Designing a minibinder against adenosylcobinamide kinase

A phenylalanine in a loop near the amino terminus of adenosylcobinamide kinase from Priestia is the landmark of this site. The starting design, a minibinder of 94 residues, surrounds its ring with side chains from several beta strands. Nothing here has been assayed: the structures and all effects on binding are a model's predictions.

Target sequence: MHFVFGGAFNGKRQWIDEYYEMEQTETLSFQHLSRSVDFRKKVYIVEGFTLWVRERIKTLSIEETRGLARRIIEKIKKEEKDKGAHFVLIGTEVGKGIVPMEPLDRHFRDVCGYIYQDMIKAASTVDYIWYGIQERLKGE

Starting binder: MIIKAEKNGKEVLELKELKDTDGTPYLMSRPISPDGVILAGSYALEEKIAYIEVKTKNEVTEFEFKGSLEEFIEKMLEVYDELEAQGKNLKLIR

Predicted structure:
């Protein structure tokens, strides 16, 4: 699993498209990933994580939301092992700014942070993207 | 769309229009580096929020403000000029 993260508006998707330009890729949402069962030997670029968190925290606790994400991460690892699929997860770094955060936005930031820690632990490769500049944090 | 600014025939700022992972349009600067310092920024076109960062070896200085595209460009050029006044030899990097 390849985890790619960085701030909003830092060129993460453009960097991924360039990095995988010689691969067959397919884009999935994080929500679709939880229901999909027919993975192939190809690269899957997973978007929509923050939208998925925003929907889940409307009704679920931090721990419940984190638990759902952990099950999806385990499914990814199984599909990589069993099918030779390769997953690229995209995370957006949240919680920067001079404007005070509303309580629900703080809850959102905290949940994303916990799940990003889980993604970093599970990933073989971690890249941080800062204005199109890549920093390898984990893997080789 | 690409926006460029020049100073004495030298390109000093280049902004490229991109879409974020949710489809939100923004302008991102091509990073500007003297030895040991990087200046970069993005402008969220719909939200009208400017993000500007100066990264050194030991620290990151951040500017975030709501404003016009012209105010974003002016701030980027102001920071560029401040770095030049410190004796930095600034260049766009790929």
């Amino acid at each position: 699993m390849h985890f790619v993260f960085g701030g909003a508006f830092n060129g993460k998707r453009q960097w991924i498209d360039e990095y995988y330009e010689m691969e067959q890729t397919e884009t999935l949402s994080f929500q679709h990933l939880s229901r999909s069962v027919d993975f192939r030997k190809k690269v899957y670029i997973v978007e929509g994580f923050t939208l998925w968190v925003r929907e889940r925290i409307k009704t679920l606790s931090i721990e419940e939301t984190r638990g759902l994400a952990r099950r999806i991460i385990e499914k990814i690892k199984k599909e990589e092992k069993d099918k030779g699929a390769h997953f690229v997860l995209i995370g957006t770094e949240v919680g920067k700014g001079i404007v005070p955060m509303e309580p629900l936005d703080r809850h959102f930031r905290d949940v994303c942070g916990y799940i990003y820690q889980d993604m970093i632990k599970a990933a073989s490769t971690v890249d941080y993207i800062w204005y199109g500049i890549q920093e390898r944090l984990k893997g080789e | 769309m690409i926006i460029k600014a020049e100073k004495n025939g030298k390109e000093v700022l280049e902004l490229k229009e991109l879409k974020d992972t949710d489809g939100t349009p923004y302008l991102m600067s091509r990073p500007i580096s003297p030895d040991g310092v990087i200046l970069a920024g993005s402008y969220a076109l719909e939200e009208k929020i400017a993000y500007i960062e100066v990264k050194t070896k030991n620290e990151v200085t951040e500017f975030e403000f709501k404003g016009s595209l012209e105010e974003f460009i002016e701030k980027m050029l102001e920071v560029y000029d401040e770095l030049e006044a410190q004796g930095k030899n600034l260049k766009l990097i790929r």

That landmark is target Phe9, and binder Asp20, Thr24, Tyr26, Ser42, Ala44 and Tyr51 all touch it. Two more aromatic residues of the target, Trp130 and Tyr131, meet binder Ala40 and Glu53. Each trial mutates the parent, meaning the best design so far, and is judged against it. Mutations always refer to the binder.

For the A40W/E53M variant, predicted binding to the target deteriorates. The small Ala40 rests against target Trp130 and Tyr131, whereas tryptophan leaves Trp130, reaches target Asn10 and Gly132, and hydrogen bonds to the Tyr131 backbone. Met53 cannot keep the glutamate's hydrogen bonds to the two aromatic residues. New contacts form elsewhere, including a salt bridge from binder Asp20 to target Lys12 and a hydrogen bond from binder Glu62 to Tyr131, but binder Met28 and Pro31 lose packing. The bulky indole may unsettle its neighbours. The parent stays.

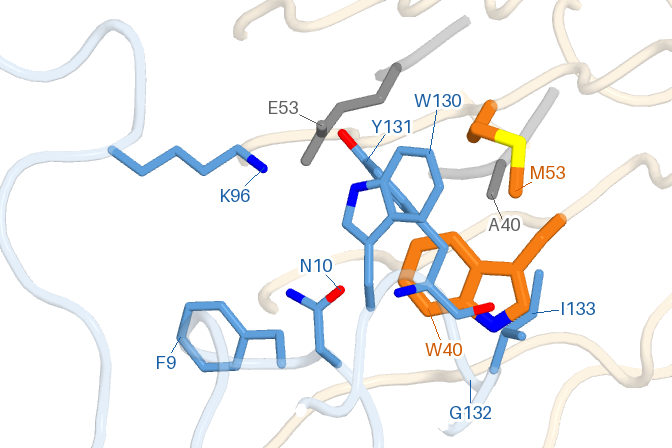
A40W/E53M beside target Asn10, Trp130, Tyr131 and Gly132, with old side chains gray, new ones orange and target residues blue. These views use one predicted model apiece and draw its polar contacts as dashes; the text goes by what most predictions agree on, which may be fewer bonds.

My guess, going by the prediction, is that Y26E/Y51F greatly weakens binding. Both tyrosines lie against target Phe9 in the parent, and Tyr26 also hydrogen bonds to the backbone of target Gly11. The variant cannot be placed reliably on the target, so there are no new contacts to inspect. A carboxylate is plausibly a poor substitute for a ring beside phenylalanine, but this trial alone cannot separate the mutations.

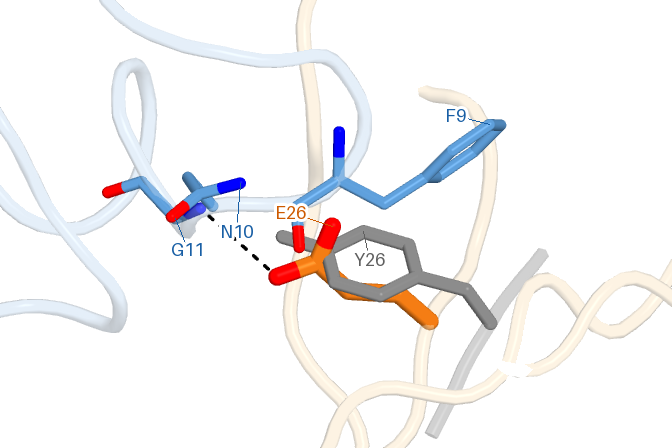
Y26E with target Phe9, Asn10 and Gly11.

Relative to the parent, E47L/E64R gives a roughly equivalent binder in the model. In a binder loop, Leu47 settles against target Phe9, which the glutamate only grazes. Arg64 gives up a faint contact with target Lys96, Gly97 and Ile98. The effects may both be small or may cancel, and neither mutation is kept.

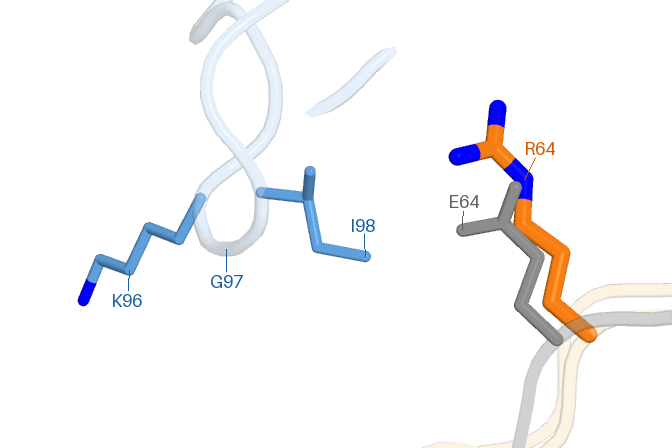
E64R with target Lys96, Gly97 and Ile98.

Y51F alone is expected to leave binding about as it is. Phenylalanine meets target Phe9 just as tyrosine does, so the hydroxyl seems dispensable. This points to Y26E as the likely cause of the earlier large loss, although it is not tested alone. The parent retains Tyr51.

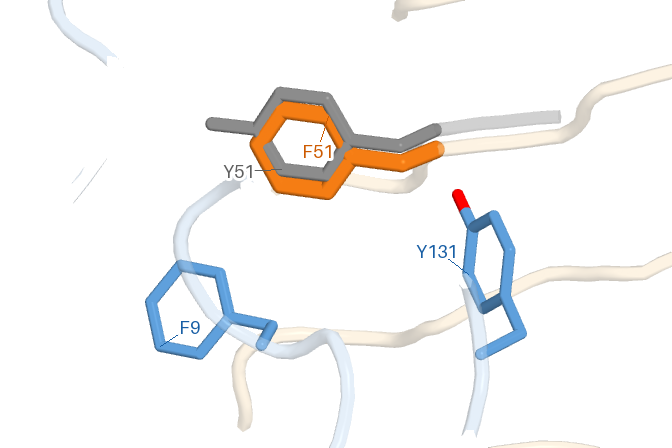
Y51F with target Phe9 and Tyr131.

For the S42F variant, modelled binding persists essentially unchanged. Ser42, on the fourth strand, touches target Phe9 and hydrogen bonds to its backbone. Phenylalanine forfeits that bond and adds packing with target Tyr131. Binder Pro31 also gains Tyr131, while binder Tyr51 and Ile38 lose contact with target Phe9 and Ile133, respectively. It looks like an even trade, and serine stays.

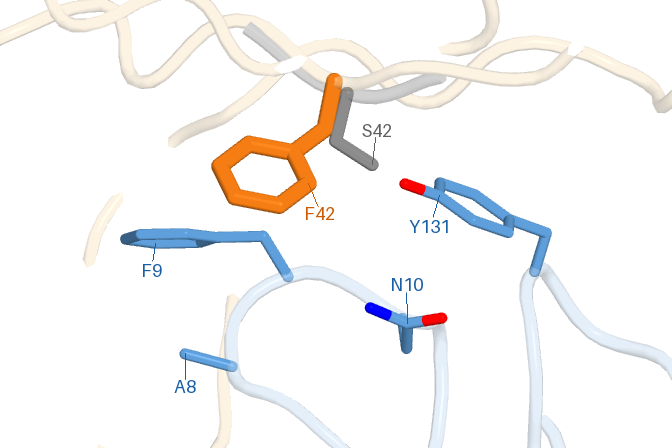
S42F with target Ala8, Phe9, Asn10 and Tyr131.

My expectation is that E47L/K55R leaves binding much the same. This time Leu47 only brushes target Phe9, so its earlier packing seems unreliable. Arg55 lies against target Trp130 as lysine does, each offering a long, positively charged side chain to the ring. Binder Glu53 loses its hydrogen bond to target Tyr131 at no apparent net cost. The parent is unchanged.

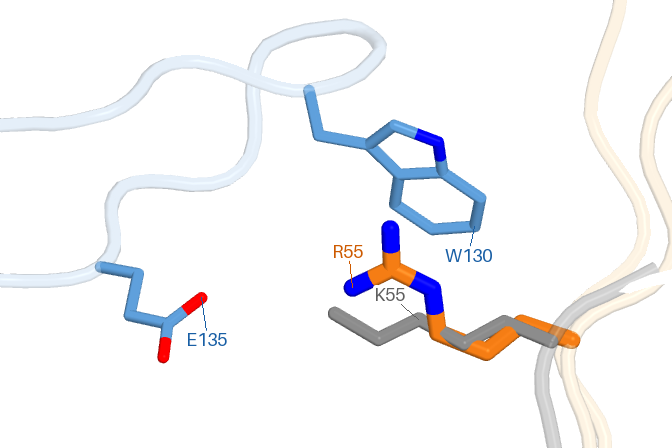
K55R with target Trp130 and Glu135.

Compared with the parent, A40K/E53N is predicted to make a far poorer binder. No trustworthy arrangement of the complex emerges. Lysine brings length and charge to the spot where alanine fits against target Trp130 and Tyr131, and asparagine may be too short to reproduce the glutamate's hydrogen bonds. Either could be responsible, and both are dropped.

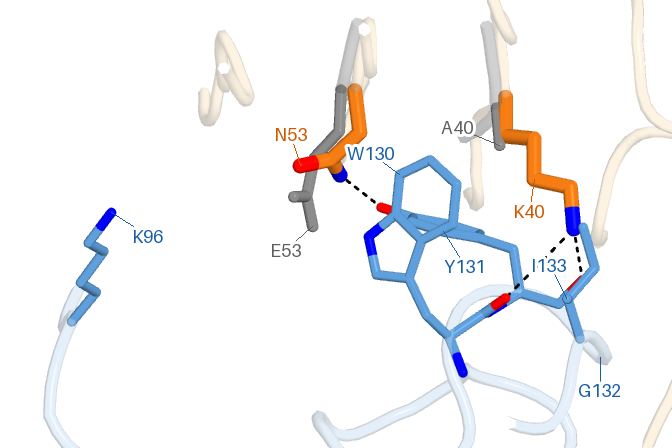
A40K/E53N with target Lys96, Trp130 and Tyr131.

L18A/D20L is expected to weaken binding severely. On the second strand, Leu18 leans on Gln14 in a target helix, which alanine scarcely reaches. Leu20 still touches target Phe9 but removes a negative charge. Binder Thr21, Thr24 and Ile38 lose their respective contacts with target Ile90, Phe9 and Ile133, although binder Pro31 gains target Trp130. The pair appears to loosen a broad stretch of the interface and is discarded.

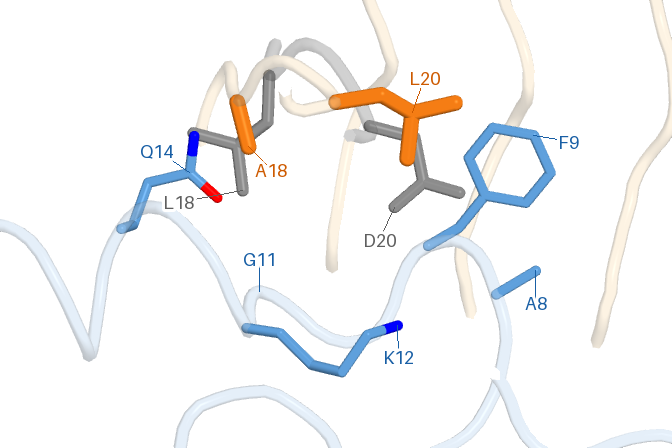
L18A/D20L with target Phe9, Lys12 and Gln14.

For the M28H/G41D variant, computed binding deteriorates sharply. In the parent, the flexible Met28 spans target Asn10, Gly11 and Tyr131, linking the two aromatic patches, while Gly41 just skims Tyr131. The variant has no dependable placement. Histidine may be too rigid and polar for that gap, or aspartate may crowd a position that previously has no side chain. The starting design remains the parent.

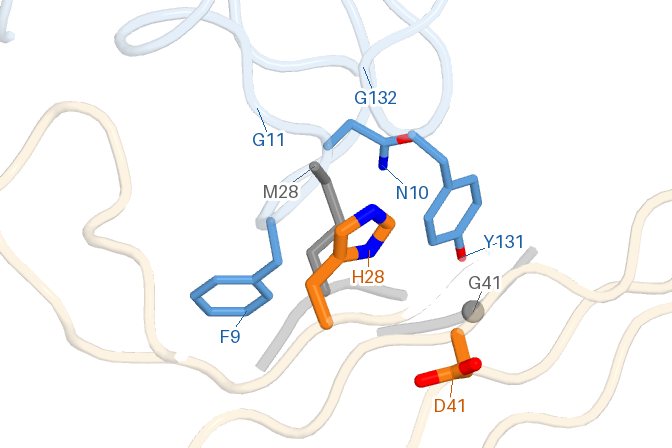
M28H/G41D with target Asn10, Gly11 and Tyr131.

My reading of the prediction is that T21D strengthens binding. Thr21 sits in a binder loop against target Ile90. Aspartate keeps that contact and adds one with target Glu47, while its binder neighbour Asp20 forms a salt bridge with target Lys12. A more acidic loop plausibly suits this lysine, despite the glutamate nearby. As a single mutation, T21D earns the credit, and it is carried forward into the new parent.

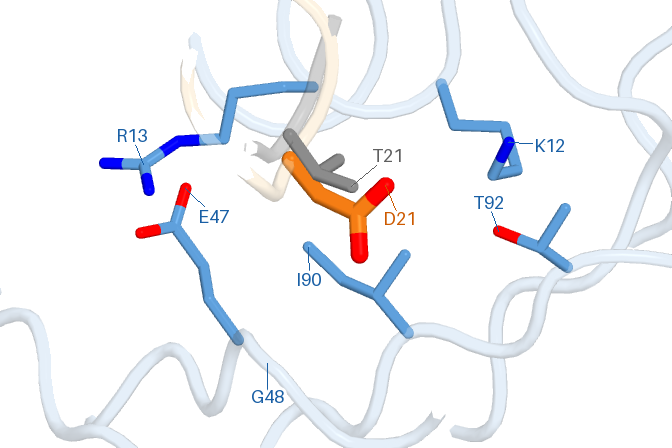
T21D with target Lys12, Glu47, Ile90 and Thr92.

Relative to this parent, D21A/E62L makes a poorer binder in the model. Ala21 still touches target Glu47 and Ile90, but the bridge from binder Asp20 to target Lys12 disappears. On the sixth strand, Leu62 cannot replace the glutamate's salt bridge with target Lys96 and makes only glancing contact. Lost charge pairing is a reasonable explanation, though the share of each mutation is unknown.

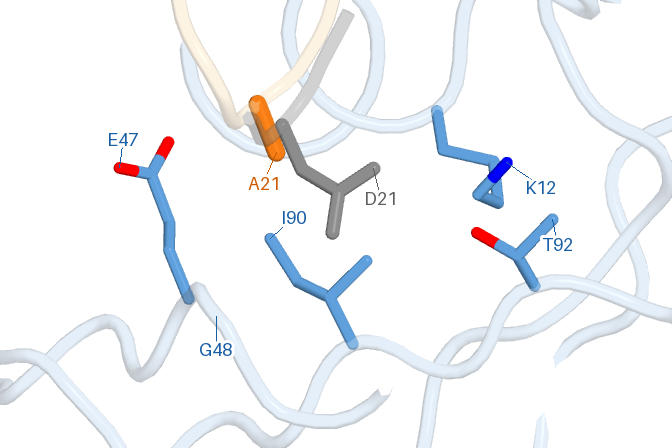
D21A with target Lys12, Glu47 and Ile90.

D21N/E64W is expected to weaken binding greatly. Asparagine resembles aspartate without the charge, and it keeps target Glu47 while losing target Ile90. Trp64 touches target Ile98, as the glutamate already does in this parent. Binder Ile38 slips from target Ile133, and binder Asp20 again loses its salt bridge. That pattern suggests the charge at position 21 matters, although the bulky tryptophan may contribute. Asp21 stays.

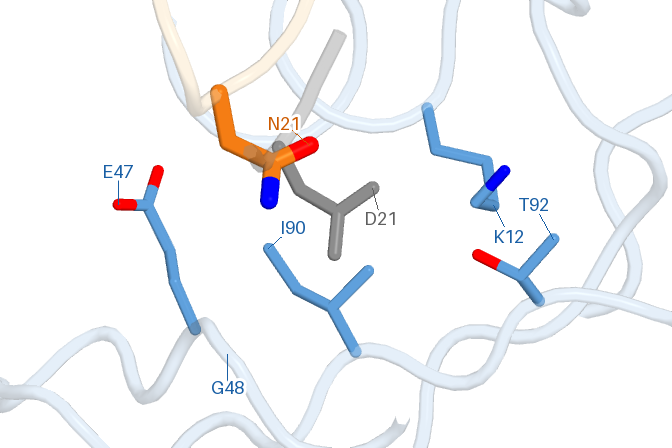
D21N with target Lys12, Glu47 and Ile90.

For the K4R/E53P variant, predicted binding improves. Position 4, on the first strand, has no lasting target contact with either side chain. Pro53 preserves packing with target Trp130 and Tyr131 but surrenders the glutamate's hydrogen bonds to them and its salt bridge, in this parent, with target Lys96. Binder Glu62 now hydrogen bonds to Tyr131, and binder Ala40 leaves Trp130.

Proline often disrupts strands, and these contacts do not fully explain the gain. Its compact ring may suit the aromatic pair, but Arg4 could also contribute, and the earlier substitutions at position 53 are unclear comparisons because both accompany a larger residue 40. Both mutations join the parent.

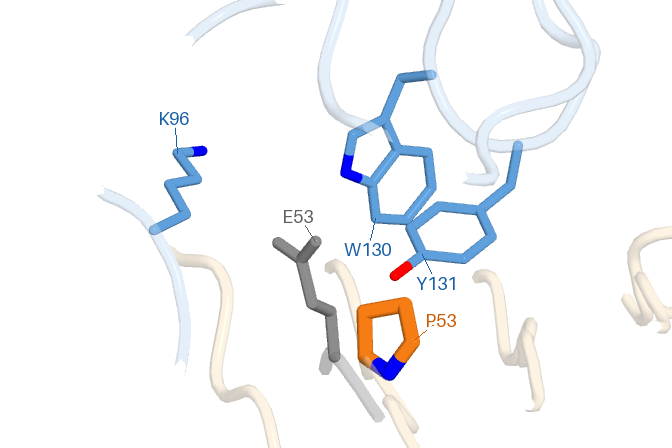
E53P with target Lys96, Trp130 and Tyr131.

My guess from the model is that K55R, now alone, leaves binding about unchanged. Arginine again takes over the lysine's contact with target Trp130, suggesting that either long basic side chain serves. Lys55 is retained.

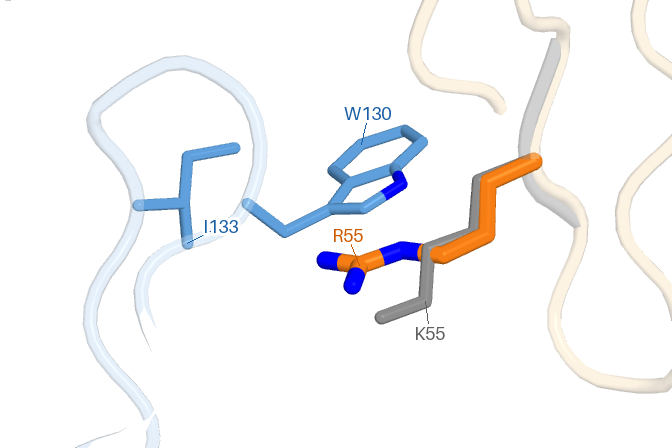
K55R with target Trp130 and Ile133.

Relative to the parent, P31F/T56D is predicted to make a better binder. Pro31 touches target Ile133, whereas Phe31 has no stable target contact, and position 56 has none before or after. The gain in contact comes from binder Arg30, which now hydrogen bonds to the backbone of target Tyr131. Removing proline may let the third strand adjust, but neither mutation is isolated. Both are carried forward.

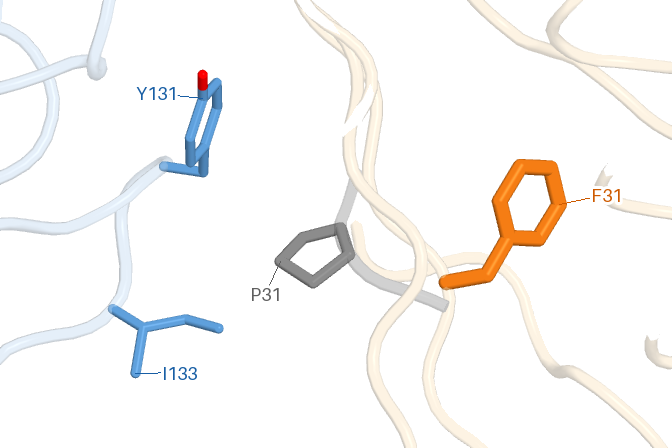
P31F with target Tyr131 and Ile133.

I38Y/E64V is expected to weaken binding drastically. Ile38 fits against target Trp130 and Ile133, and tyrosine holds neither. In this parent Glu64 touches target Gly97 and Ile98 and hydrogen bonds to the Ile98 backbone, whereas valine keeps only the Ile98 packing. Binder Leu39 picks up Trp130, but binder Arg30 loses its hydrogen bond and binder Ala40 its packing with target Tyr131. Poor shape at one position and lost polarity at the other may both count. Neither mutation is kept.

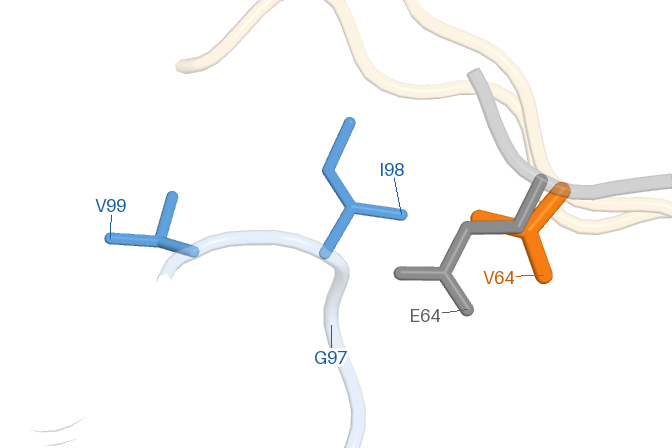
E64V with target Gly97, Ile98 and Val99.

For the I49V variant, computed binding stays about the same. Ile49, on the fifth strand, hardly reaches target Val99, and the shorter valine makes no persistent contact. There seems little to lose here, and the parent stands.

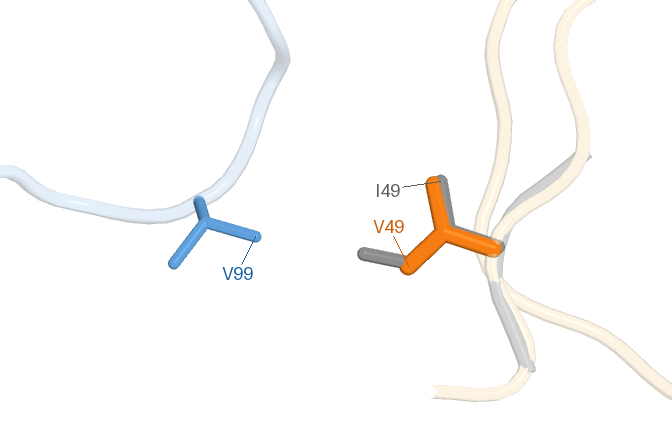
I49V with target Val99.

The best design overall carries K4R/T21D/P31F/E53P/T56D. It is predicted to bind far better than the start, with a confidently modelled interface.

Final binder: MIIRAEKNGKEVLELKELKDDDGTPYLMSRFISPDGVILAGSYALEEKIAYIPVKDKNEVTEFEFKGSLEEFIEKMLEVYDELEAQGKNLKLIR

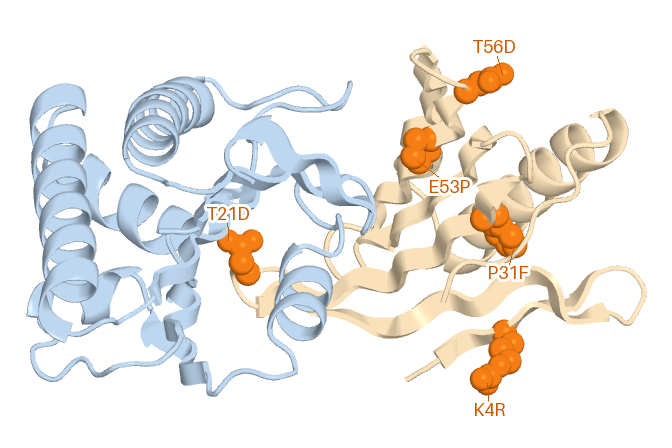
The whole final complex, with the target pale blue, the binder pale orange and side chains that differ from the start as orange spheres.

The predictions favor a binder that covers both aromatic patches. Around target Phe9, that means rings at binder positions 26 and 51, supported by Thr24, Ser42 and Ala44. Tyr26 also bonds to the target backbone, whereas position 51 can do without its hydroxyl. Binder Met28 links the patches, and binder Leu18 covers target Gln14. Against target Trp130, Tyr131 and Ile133, the favored surface is compact and nonpolar, built from Ile38, Ala40 and Pro53, with lysine or arginine at position 55.

Around this core, the predictions favor polar anchors. The best supported is Asp21: in the final model it joins binder Asp20 in pairing with target Lys12, and hydrogen bonds to target Thr92 and, backbone to backbone, target Gly48. Binder Arg30 and Glu62 hydrogen bond to target Tyr131, and binder Glu64 to the backbone of target Ile98. The cautions come from paired mutations and are less certain: avoid neutralizing the aspartates at 20 and 21, replacing Tyr26 with an acid, making positions 28 and 41 polar, or putting large side chains at 38 and 40.